The target is a tail assembly chaperone.

Target sequence: MATSVYTVEEIVLQDGNEVTLKPLNIKNLRKFMKKFKELDGLKDDDQVVDFLIEVGQLCLSSLYKEYEDTEKFEDAVDMPTVHKIIEICGGVKLNDPELMAAAAAAMEQAGTS

Starting minibinder sequence: SSDERQLQSLKDELNILMEQRLEYIEKLEKSEDEEEKEEIEEIIEELQYGMSVYFNAILMEIEKMKNQ

Structure prediction before any mutation:
Amino acid sequence: MATSVYTVEEIVLQDGNEVTLKPLNIKNLRKFMKKFKELDGLKDDDQVVDFLIEVGQLCLSSLYKEYEDTEKFEDAVDMPTVHKIIEICGGVKLNDPELMAAAAAAMEQAGTS
Amino acid sequence: SSDERQLQSLKDELNILMEQRLEYIEKLEKSEDEEEKEEIEEIIEELQYGMSVYFNAILMEIEKMKNQ
């Protein structure tokens, strides 16, 4: 159920490059957390997608500086890859069925406040 | 609005969990005791689960608000 604290995973990007994903160091973890404070402005699907792509790019470029180039990053990834990058580097899992049931319960709790 | 307060409540909880996880990650890096490290890792795993729950709840709430 819980995402492991330390997981290393090798993946091949759509540009053919092989990368090794690992948890962010503290310096980059602080940048990751700062990005999640920007959630206040998200209002639609396009903004959510853009947010996730930005977070994924922050994570990958911290390990591989060539992906600081947004066009190169976006040519190299699809959304499942972005989700994997965020999960391994940032510890936030997406699109898990058991997780979605717990998320619905959390929404109900917030709605009663 | 009620939807905006609900979204803010979910965001506040996510931020709390993320700050708590950072504190435990910093404790883990300073620890020299393997039993303590294992205990801290279990706490971090639970915090990451909670972060995942609340982030996905935020996404579901945004989707709900779009459809109204």

Every structure and binding outcome here is a computed prediction, and none has been measured.

## Mutant 1

Asn15Arg/Glu63His is predicted to be advantageous over the starting design. The binder's Glu63, in its second helix, sits close to the like-charged target Asp45, whereas His63 hydrogen-bonds to that aspartate and rests against it. Relief of the repulsion is the likely benefit, although binder Lys66 gives up its salt bridge to the same residue. Arg15, in the binder's first helix, finds no steady partner, but the two effects cannot be separated. Both swaps carry forward in the new incumbent.

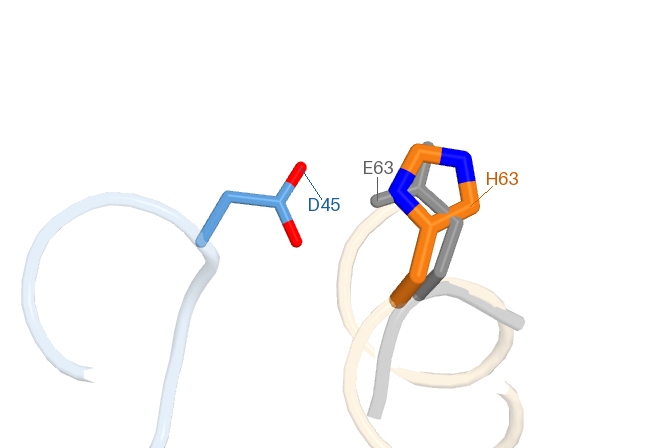
Glu63His is shown beside target Asp45, with the old side chain in gray, the new one in orange and the target in blue. Only one of the repeated predictions is pictured each time, with dashes for its possible hydrogen bonds; the text follows the consensus of the predictions, so the two can differ.

## Mutant 2

Leu22Phe/Glu29Asp/Glu41Ser scores about level with the incumbent, which stays. Binder Leu22 touches target Met33, and the larger phenylalanine also reaches Ile26, Leu29 and Arg30 on that helix. Meanwhile, shortening binder residues 29 and 41 loses their contacts with target Ile26 and Tyr6, respectively. The gains and losses may cancel.

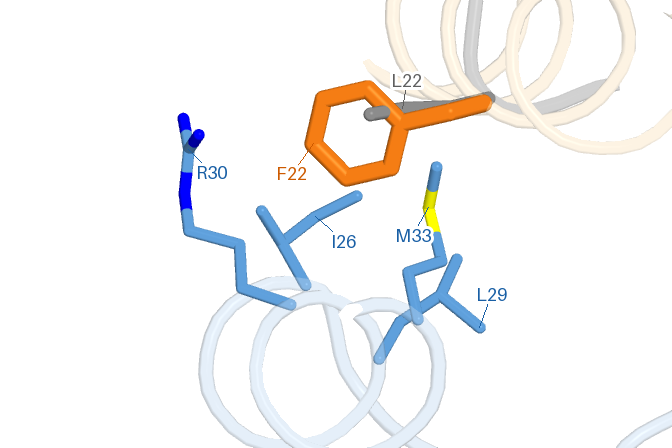
Leu22Phe is shown with target Ile26, Leu29, Arg30 and Met33.

## Mutant 3

Arg5Tyr/Phe55Trp is predicted to be severely damaging. Binder Phe55 occupies a hydrophobic pocket formed by target Phe36, Leu39, Phe51, Leu52, Val92 and Leu94. Tryptophan keeps most of these neighbors but loses Leu39. Since binder residue 5 only grazes the target in either form, a poor fit of the bulkier ring is the likelier cause, though the contacts change little for so large a drop.

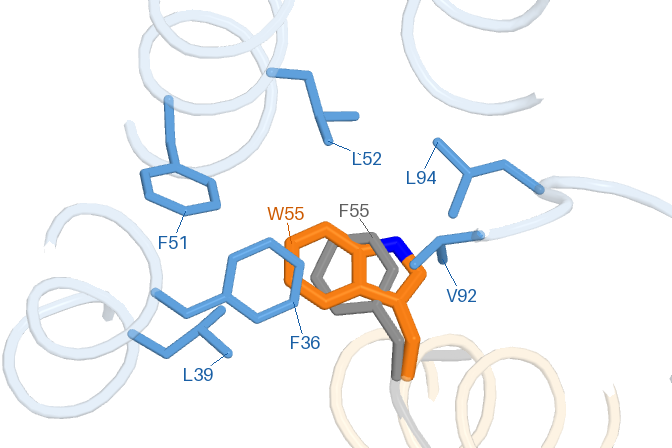
Phe55Trp appears among target Phe36, Leu39, Phe51, Leu52, Val92 and Leu94.

## Mutant 4

Arg5Thr/Gln48Leu scores far below the incumbent. Binder Gln48 hydrogen-bonds to the backbone of target Thr3 and lies against target Gly91. Leucine keeps the Gly91 contact, but its side chain cannot hydrogen-bond, and binder Ile44 also parts from target Val5. With binder residue 5 hardly involved, this suggests that the glutamine secures the target's N-terminal segment.

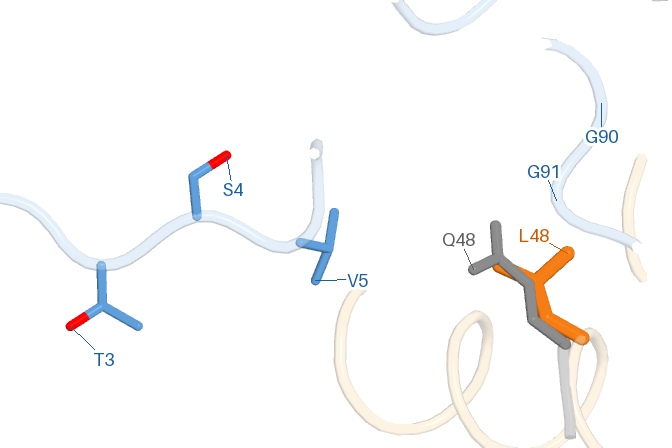
Gln48Leu is drawn with target Thr3, Ser4, Val5, Gly90 and Gly91.

## Mutant 5

With Gln48Arg/Ile58Gln, the design is much less likely to bind, by the model. Arginine stays against target Gly91 but makes no bond to the Thr3 backbone, so a polar side chain alone seems insufficient. Binder residue 58 only brushes target Leu39 before and after, though losing its hydrophobic character could carry a separate cost.

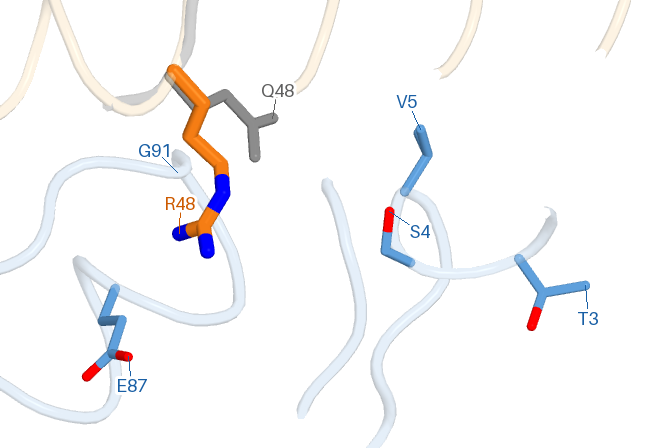
Gln48Arg is shown with target Thr3, Ser4, Val5, Glu87 and Gly91.

## Mutant 6

Glu45Gln/Val53Ala/Leu59Phe is predicted to be harmful. Binder Leu59 meets target Val48, and phenylalanine extends to target Phe51 and Leu52 as well. However, binder Gln45 loses the glutamate's contact with target Ser4, and binder Ala53 keeps target Ala102 but falls short of Leu99. Either those losses outweigh the added packing, or the ring itself fits poorly.

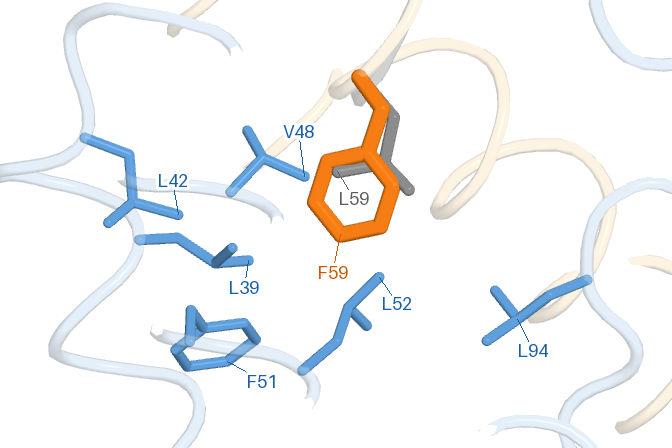
Leu59Phe appears with target Leu39, Leu42, Val48, Phe51, Leu52 and Leu94.

## Mutant 7

Glu29Ser/Glu61Ile is predicted to be tolerated, with no gain to displace the incumbent. Serine largely withdraws binder residue 29 from target Ile26, while binder Ile61 lies against target Met107 as the glutamate does. Neither glutamate's charge appears essential.

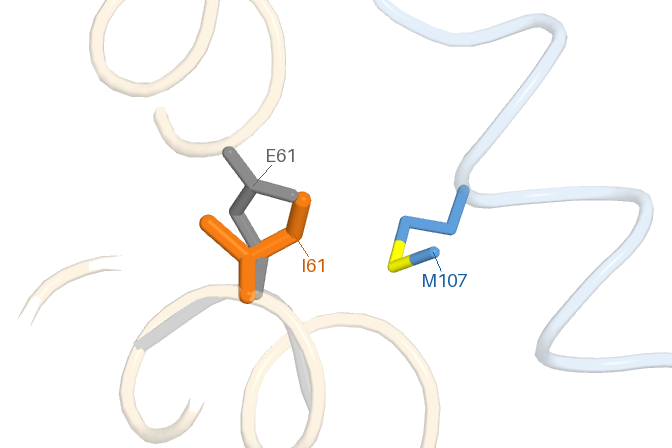
Glu61Ile is shown beside target Met107.

## Mutant 8

Gln48Phe/Ser52Thr/Ile62Ala scores far below the incumbent. The model cannot place this binder reliably, so its new contacts are unknown. In the incumbent, binder Gln48 and Ser52 hydrogen-bond to the target backbone at Thr3 and Lys93, and binder Ile62 touches target Asp44 and Val48. Disturbing these together plausibly undermines the second helix's hold, but no single swap can be blamed.

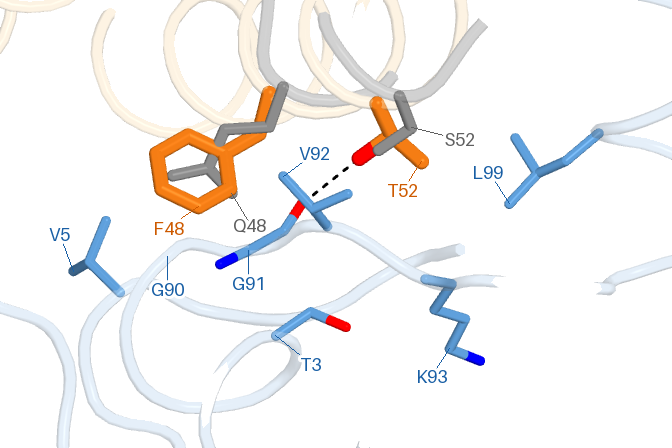
Ser52Thr and Gln48Phe are drawn with target Thr3, Val5, Gly90 to Lys93, and Leu99.

## Mutant 9

Leu14Phe/Ile25Lys/Glu26Ile is more likely to bind than the incumbent, by the model. Binder Phe14 retains the leucine's contact with target Phe36 and adds Leu39. Binder residue 25 shifts from target Ile26 to Leu29, while binder residue 26 trades a salt bridge with target Arg30 for nonpolar contact with the target's own Ile26. Binder Arg15 also gains a salt bridge to target Asp40. Fuller coverage of this largely hydrophobic target helix may explain the gain, and all three swaps carry forward in the new incumbent.

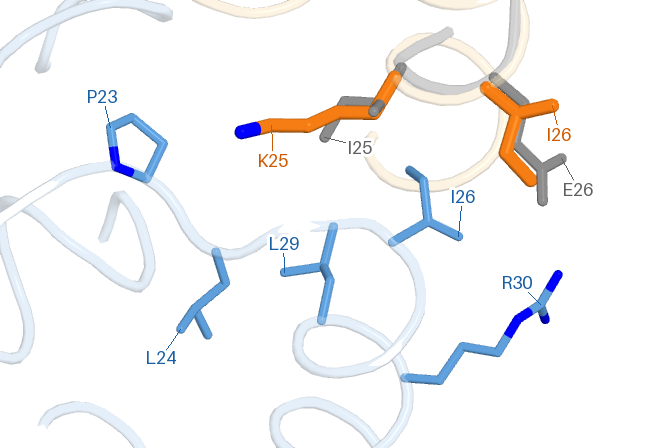
Ile25Lys and Glu26Ile are shown with target Pro23, Leu24, Ile26, Leu29 and Arg30.

## Mutant 10

Leu47Ala/Leu59Phe/Ile62Lys is predicted to be very harmful. Binder Lys62 leaves the isoleucine's place against target Asp44 and Val48 and bonds to the target backbone at Leu42. Binder Phe59 adds contact with target Leu39. Nearby, binder His63 loses target Asp45, which pairs with binder Lys66 instead. This rearrangement may be the cost, although binder residue 47, with no steady target contact, could matter to the fold.

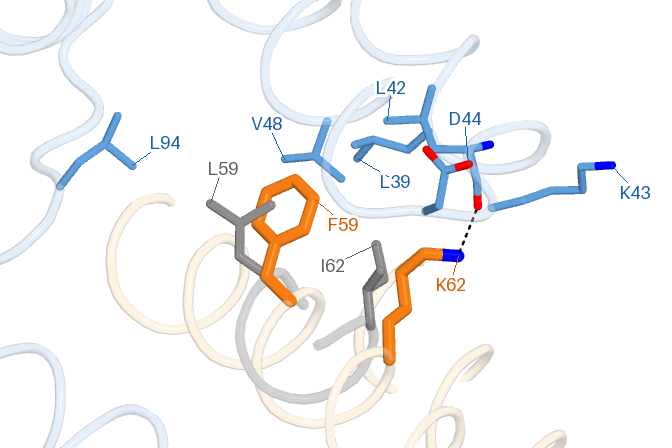
Ile62Lys and Leu59Phe appear with target Leu39, Leu42, Lys43, Asp44, Val48 and Leu94.

## Mutant 11

Ile26Asp/Leu28Tyr/Ala57Val scores below the incumbent. Binder Tyr28 settles against target Tyr6, and binder Val57 reaches target Met107 as well as Ala103. But binder Asp26 all but loses target Ile26, a poor partner for a charged group, and binder Gln6 lets go of target Met107, Ala110 and Gly111. Either loss could outweigh the new contacts.

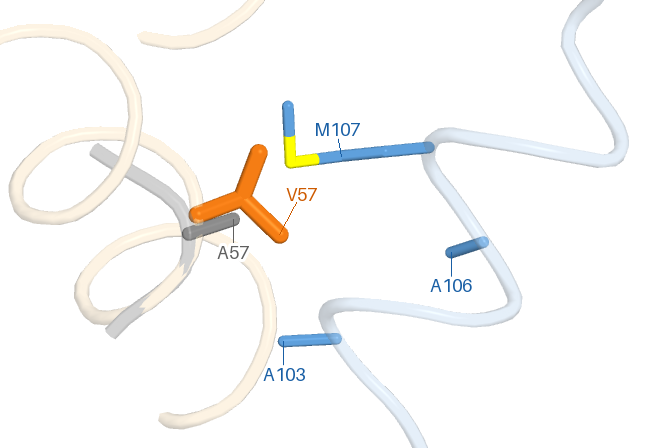
Ala57Val is drawn with target Ala103, Ala106 and Met107.

## Mutant 12

Lys11Ile/Leu59Phe is predicted to be damaging. Binder Ile11 still touches target Leu39 but lacks the lysine's hydrogen bond to that backbone and its salt bridge to target Asp40. Binder Phe59 spreads beyond target Val48 to Leu39, Phe51 and Leu52, while binder Phe55 loses target Leu39. The two rings may be competing for one pocket.

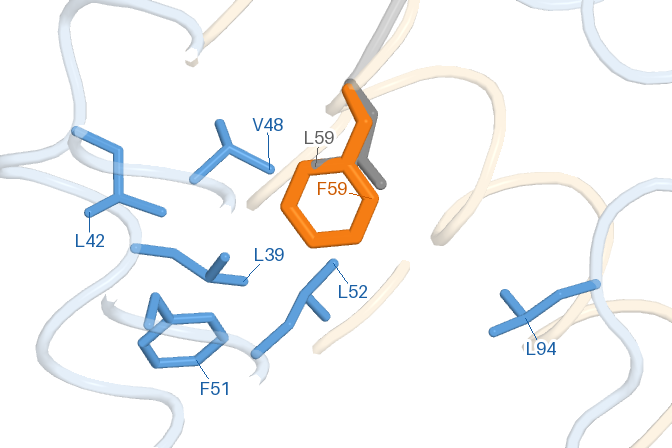
Leu59Phe is shown among target Leu39, Leu42, Val48, Phe51, Leu52 and Leu94.

## Mutant 13

Gln8Arg/Phe55Leu is predicted to be harmless, but no better, so the incumbent stays. Binder Leu55 keeps target Phe36, Leu39, Val92 and Leu94 while giving up Phe51 and Leu52. Binder residue 8 has little contact in either form. Set beside the tryptophan result, this suggests that the pocket accepts a smaller hydrophobic side chain more readily than a larger one.

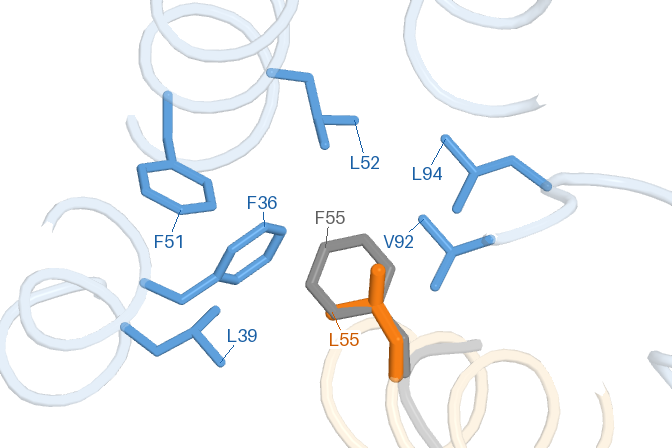
Phe55Leu appears with target Phe36, Leu39, Phe51, Leu52, Val92 and Leu94.

## Mutant 14

Glu29Trp/Lys64Ile is neither superior nor inferior by the score and is not kept. Despite its size, binder Trp29 only skims target Ile26, which the glutamate rests against. Binder residue 64 remains at the fringe of target Met107. Hydrophobic side chains at these edges seem to find little to bury.

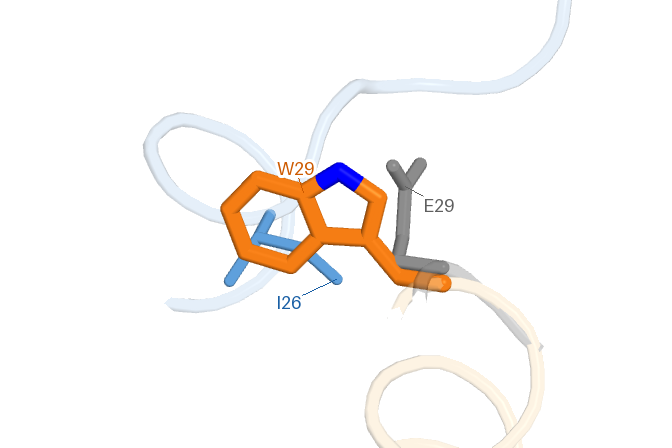
Glu29Trp is shown beside target Ile26.

## Mutant 15

Lys11Ile/Phe14Leu/Arg15His scores on a par with the incumbent, which remains in place. The salt bridges from binder residues 11 and 15 to target Asp40 disappear, and binder Leu14 no longer reaches target Leu39. In exchange, binder Ile11 lies against target Leu39 and Asp40, and binder His15 against target Phe36 and Lys37. The salt bridges therefore look replaceable, which points to Leu59Phe as the likelier problem in mutant 12.

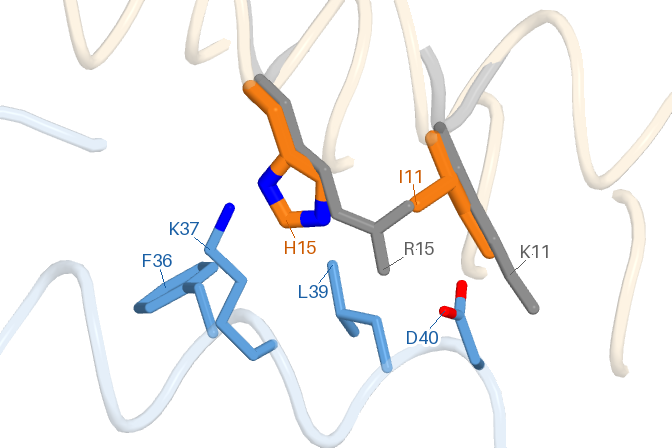
Arg15His and Lys11Ile are drawn with target Phe36, Lys37, Leu39 and Asp40.

## Mutant 16

By the model, Glu29Arg/Gln48Lys/Val53Leu is far less likely to bind. Binder Arg29 keeps target Ile26, and binder Leu53 adds target Leu99 and Ala103 to the valine's contact with Ala102. Binder Lys48 remains against target Gly91 without bonding to Thr3. That recurring loss is the leading suspect, though crowding by the larger leucine cannot be excluded.

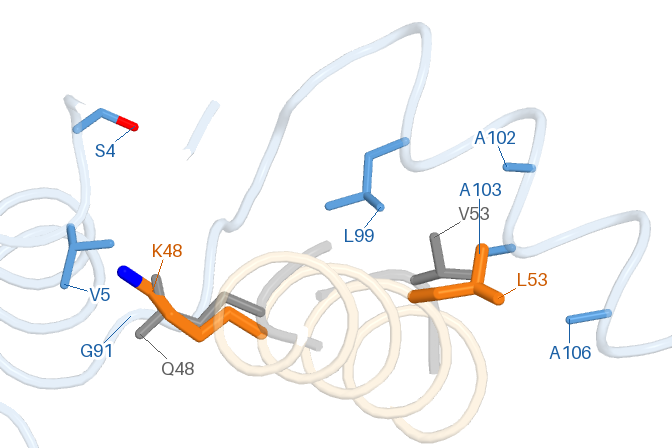
Val53Leu and Gln48Lys appear with target Ser4, Val5, Gly91, Leu99, Ala102, Ala103 and Ala106.

## Mutant 17

Arg21Gln/Met51Ile is inferior to the incumbent by the score. Binder Arg21 lies along target Leu29 and hydrogen-bonds to the backbone of target Gly90, and the shorter glutamine scarcely reaches either. Binder residue 51 is marginal to the interface in both forms. Binder Gln48, though unchanged, loses its bond to target Thr3, and contacts with target Ala2 and Ser4 go too. One or both replaced residues may help position that segment.

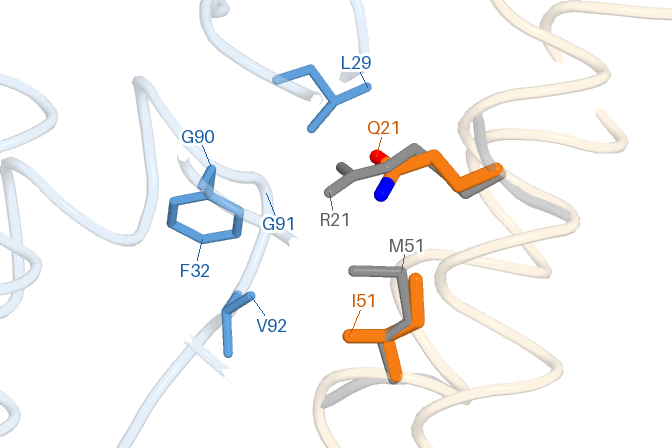
Arg21Gln and Met51Ile are shown with target Leu29, Phe32, Gly90, Gly91 and Val92.

## Mutant 18

Leu10Ile/Leu22Met/Gln48Thr scores below the incumbent. Binder Met22 meets the same target residues as the leucine, while binder Ile10 keeps target Met107 and Ala110 but loses Ala106. Binder Thr48 touches target Gly91 but makes no bond to Thr3, probably because it is too short, and binder Glu41 separates from target Tyr6. A looser hold on the target's N-terminus again fits the outcome.

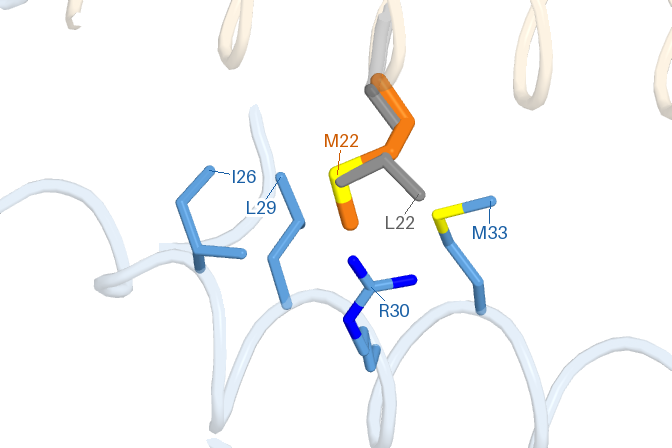
Leu22Met is drawn with target Ile26, Leu29, Arg30 and Met33.

## The resulting design

The best design overall is mutant 9, which carries Leu14Phe/Asn15Arg/Ile25Lys/Glu26Ile/Glu63His relative to the start. It scores above the starting design, and its interface is predicted with confidence.

Final sequence: SSDERQLQSLKDEFRILMEQRLEYKIKLEKSEDEEEKEEIEEIIEELQYGMSVYFNAILMEIHKMKNQ

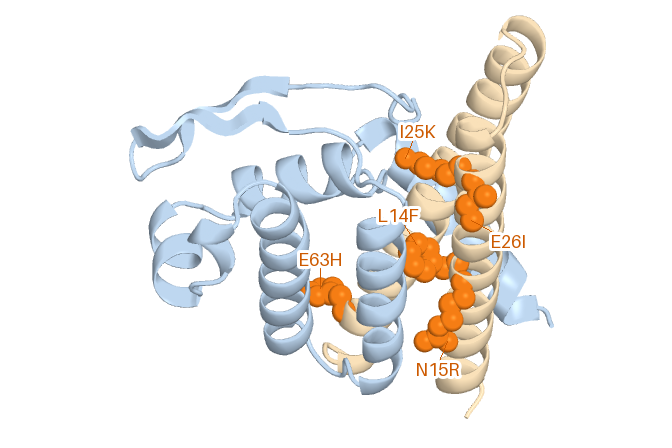
The whole final complex has the target in pale blue and the binder in pale orange, with orange spheres marking side chains that differ from the start.

## What this target wants

The predictions favor two binder helices with a hydrophobic center and polar side chains that reach the target's loop backbones. Because every mutant combines swaps, the preferences at individual positions are inferences.

The most consistent preference is for glutamine at binder position 48, bonded to target Thr3. Mutants carrying leucine, arginine, phenylalanine or lysine there score far lower, and the one with threonine scores lower. Binder Arg21, bonded to target Gly90, also looks worth keeping. Binder Ser52 and Asn56 bond to the backbone around target Lys93, though their separate value is untested.

At the center, the predictions favor phenylalanine or leucine at binder position 55, leucine at 59 and isoleucine at 62. They argue against tryptophan at 55, phenylalanine at 59 and lysine at 62, even where those residues make new contacts.

Along the first helix, the model favors covering the target surface from Ile26 to Leu39, as binder Phe14, Lys25 and Ile26 do together, and aspartate at binder position 26 looks best avoided. Opposite target Asp45, it favors a hydrogen-bonding partner such as histidine at binder position 63 over another acid. Binder positions 8, 29, 61 and 64 appear permissive, and the salt bridges to target Asp40 can be exchanged for packing at no evident predicted cost.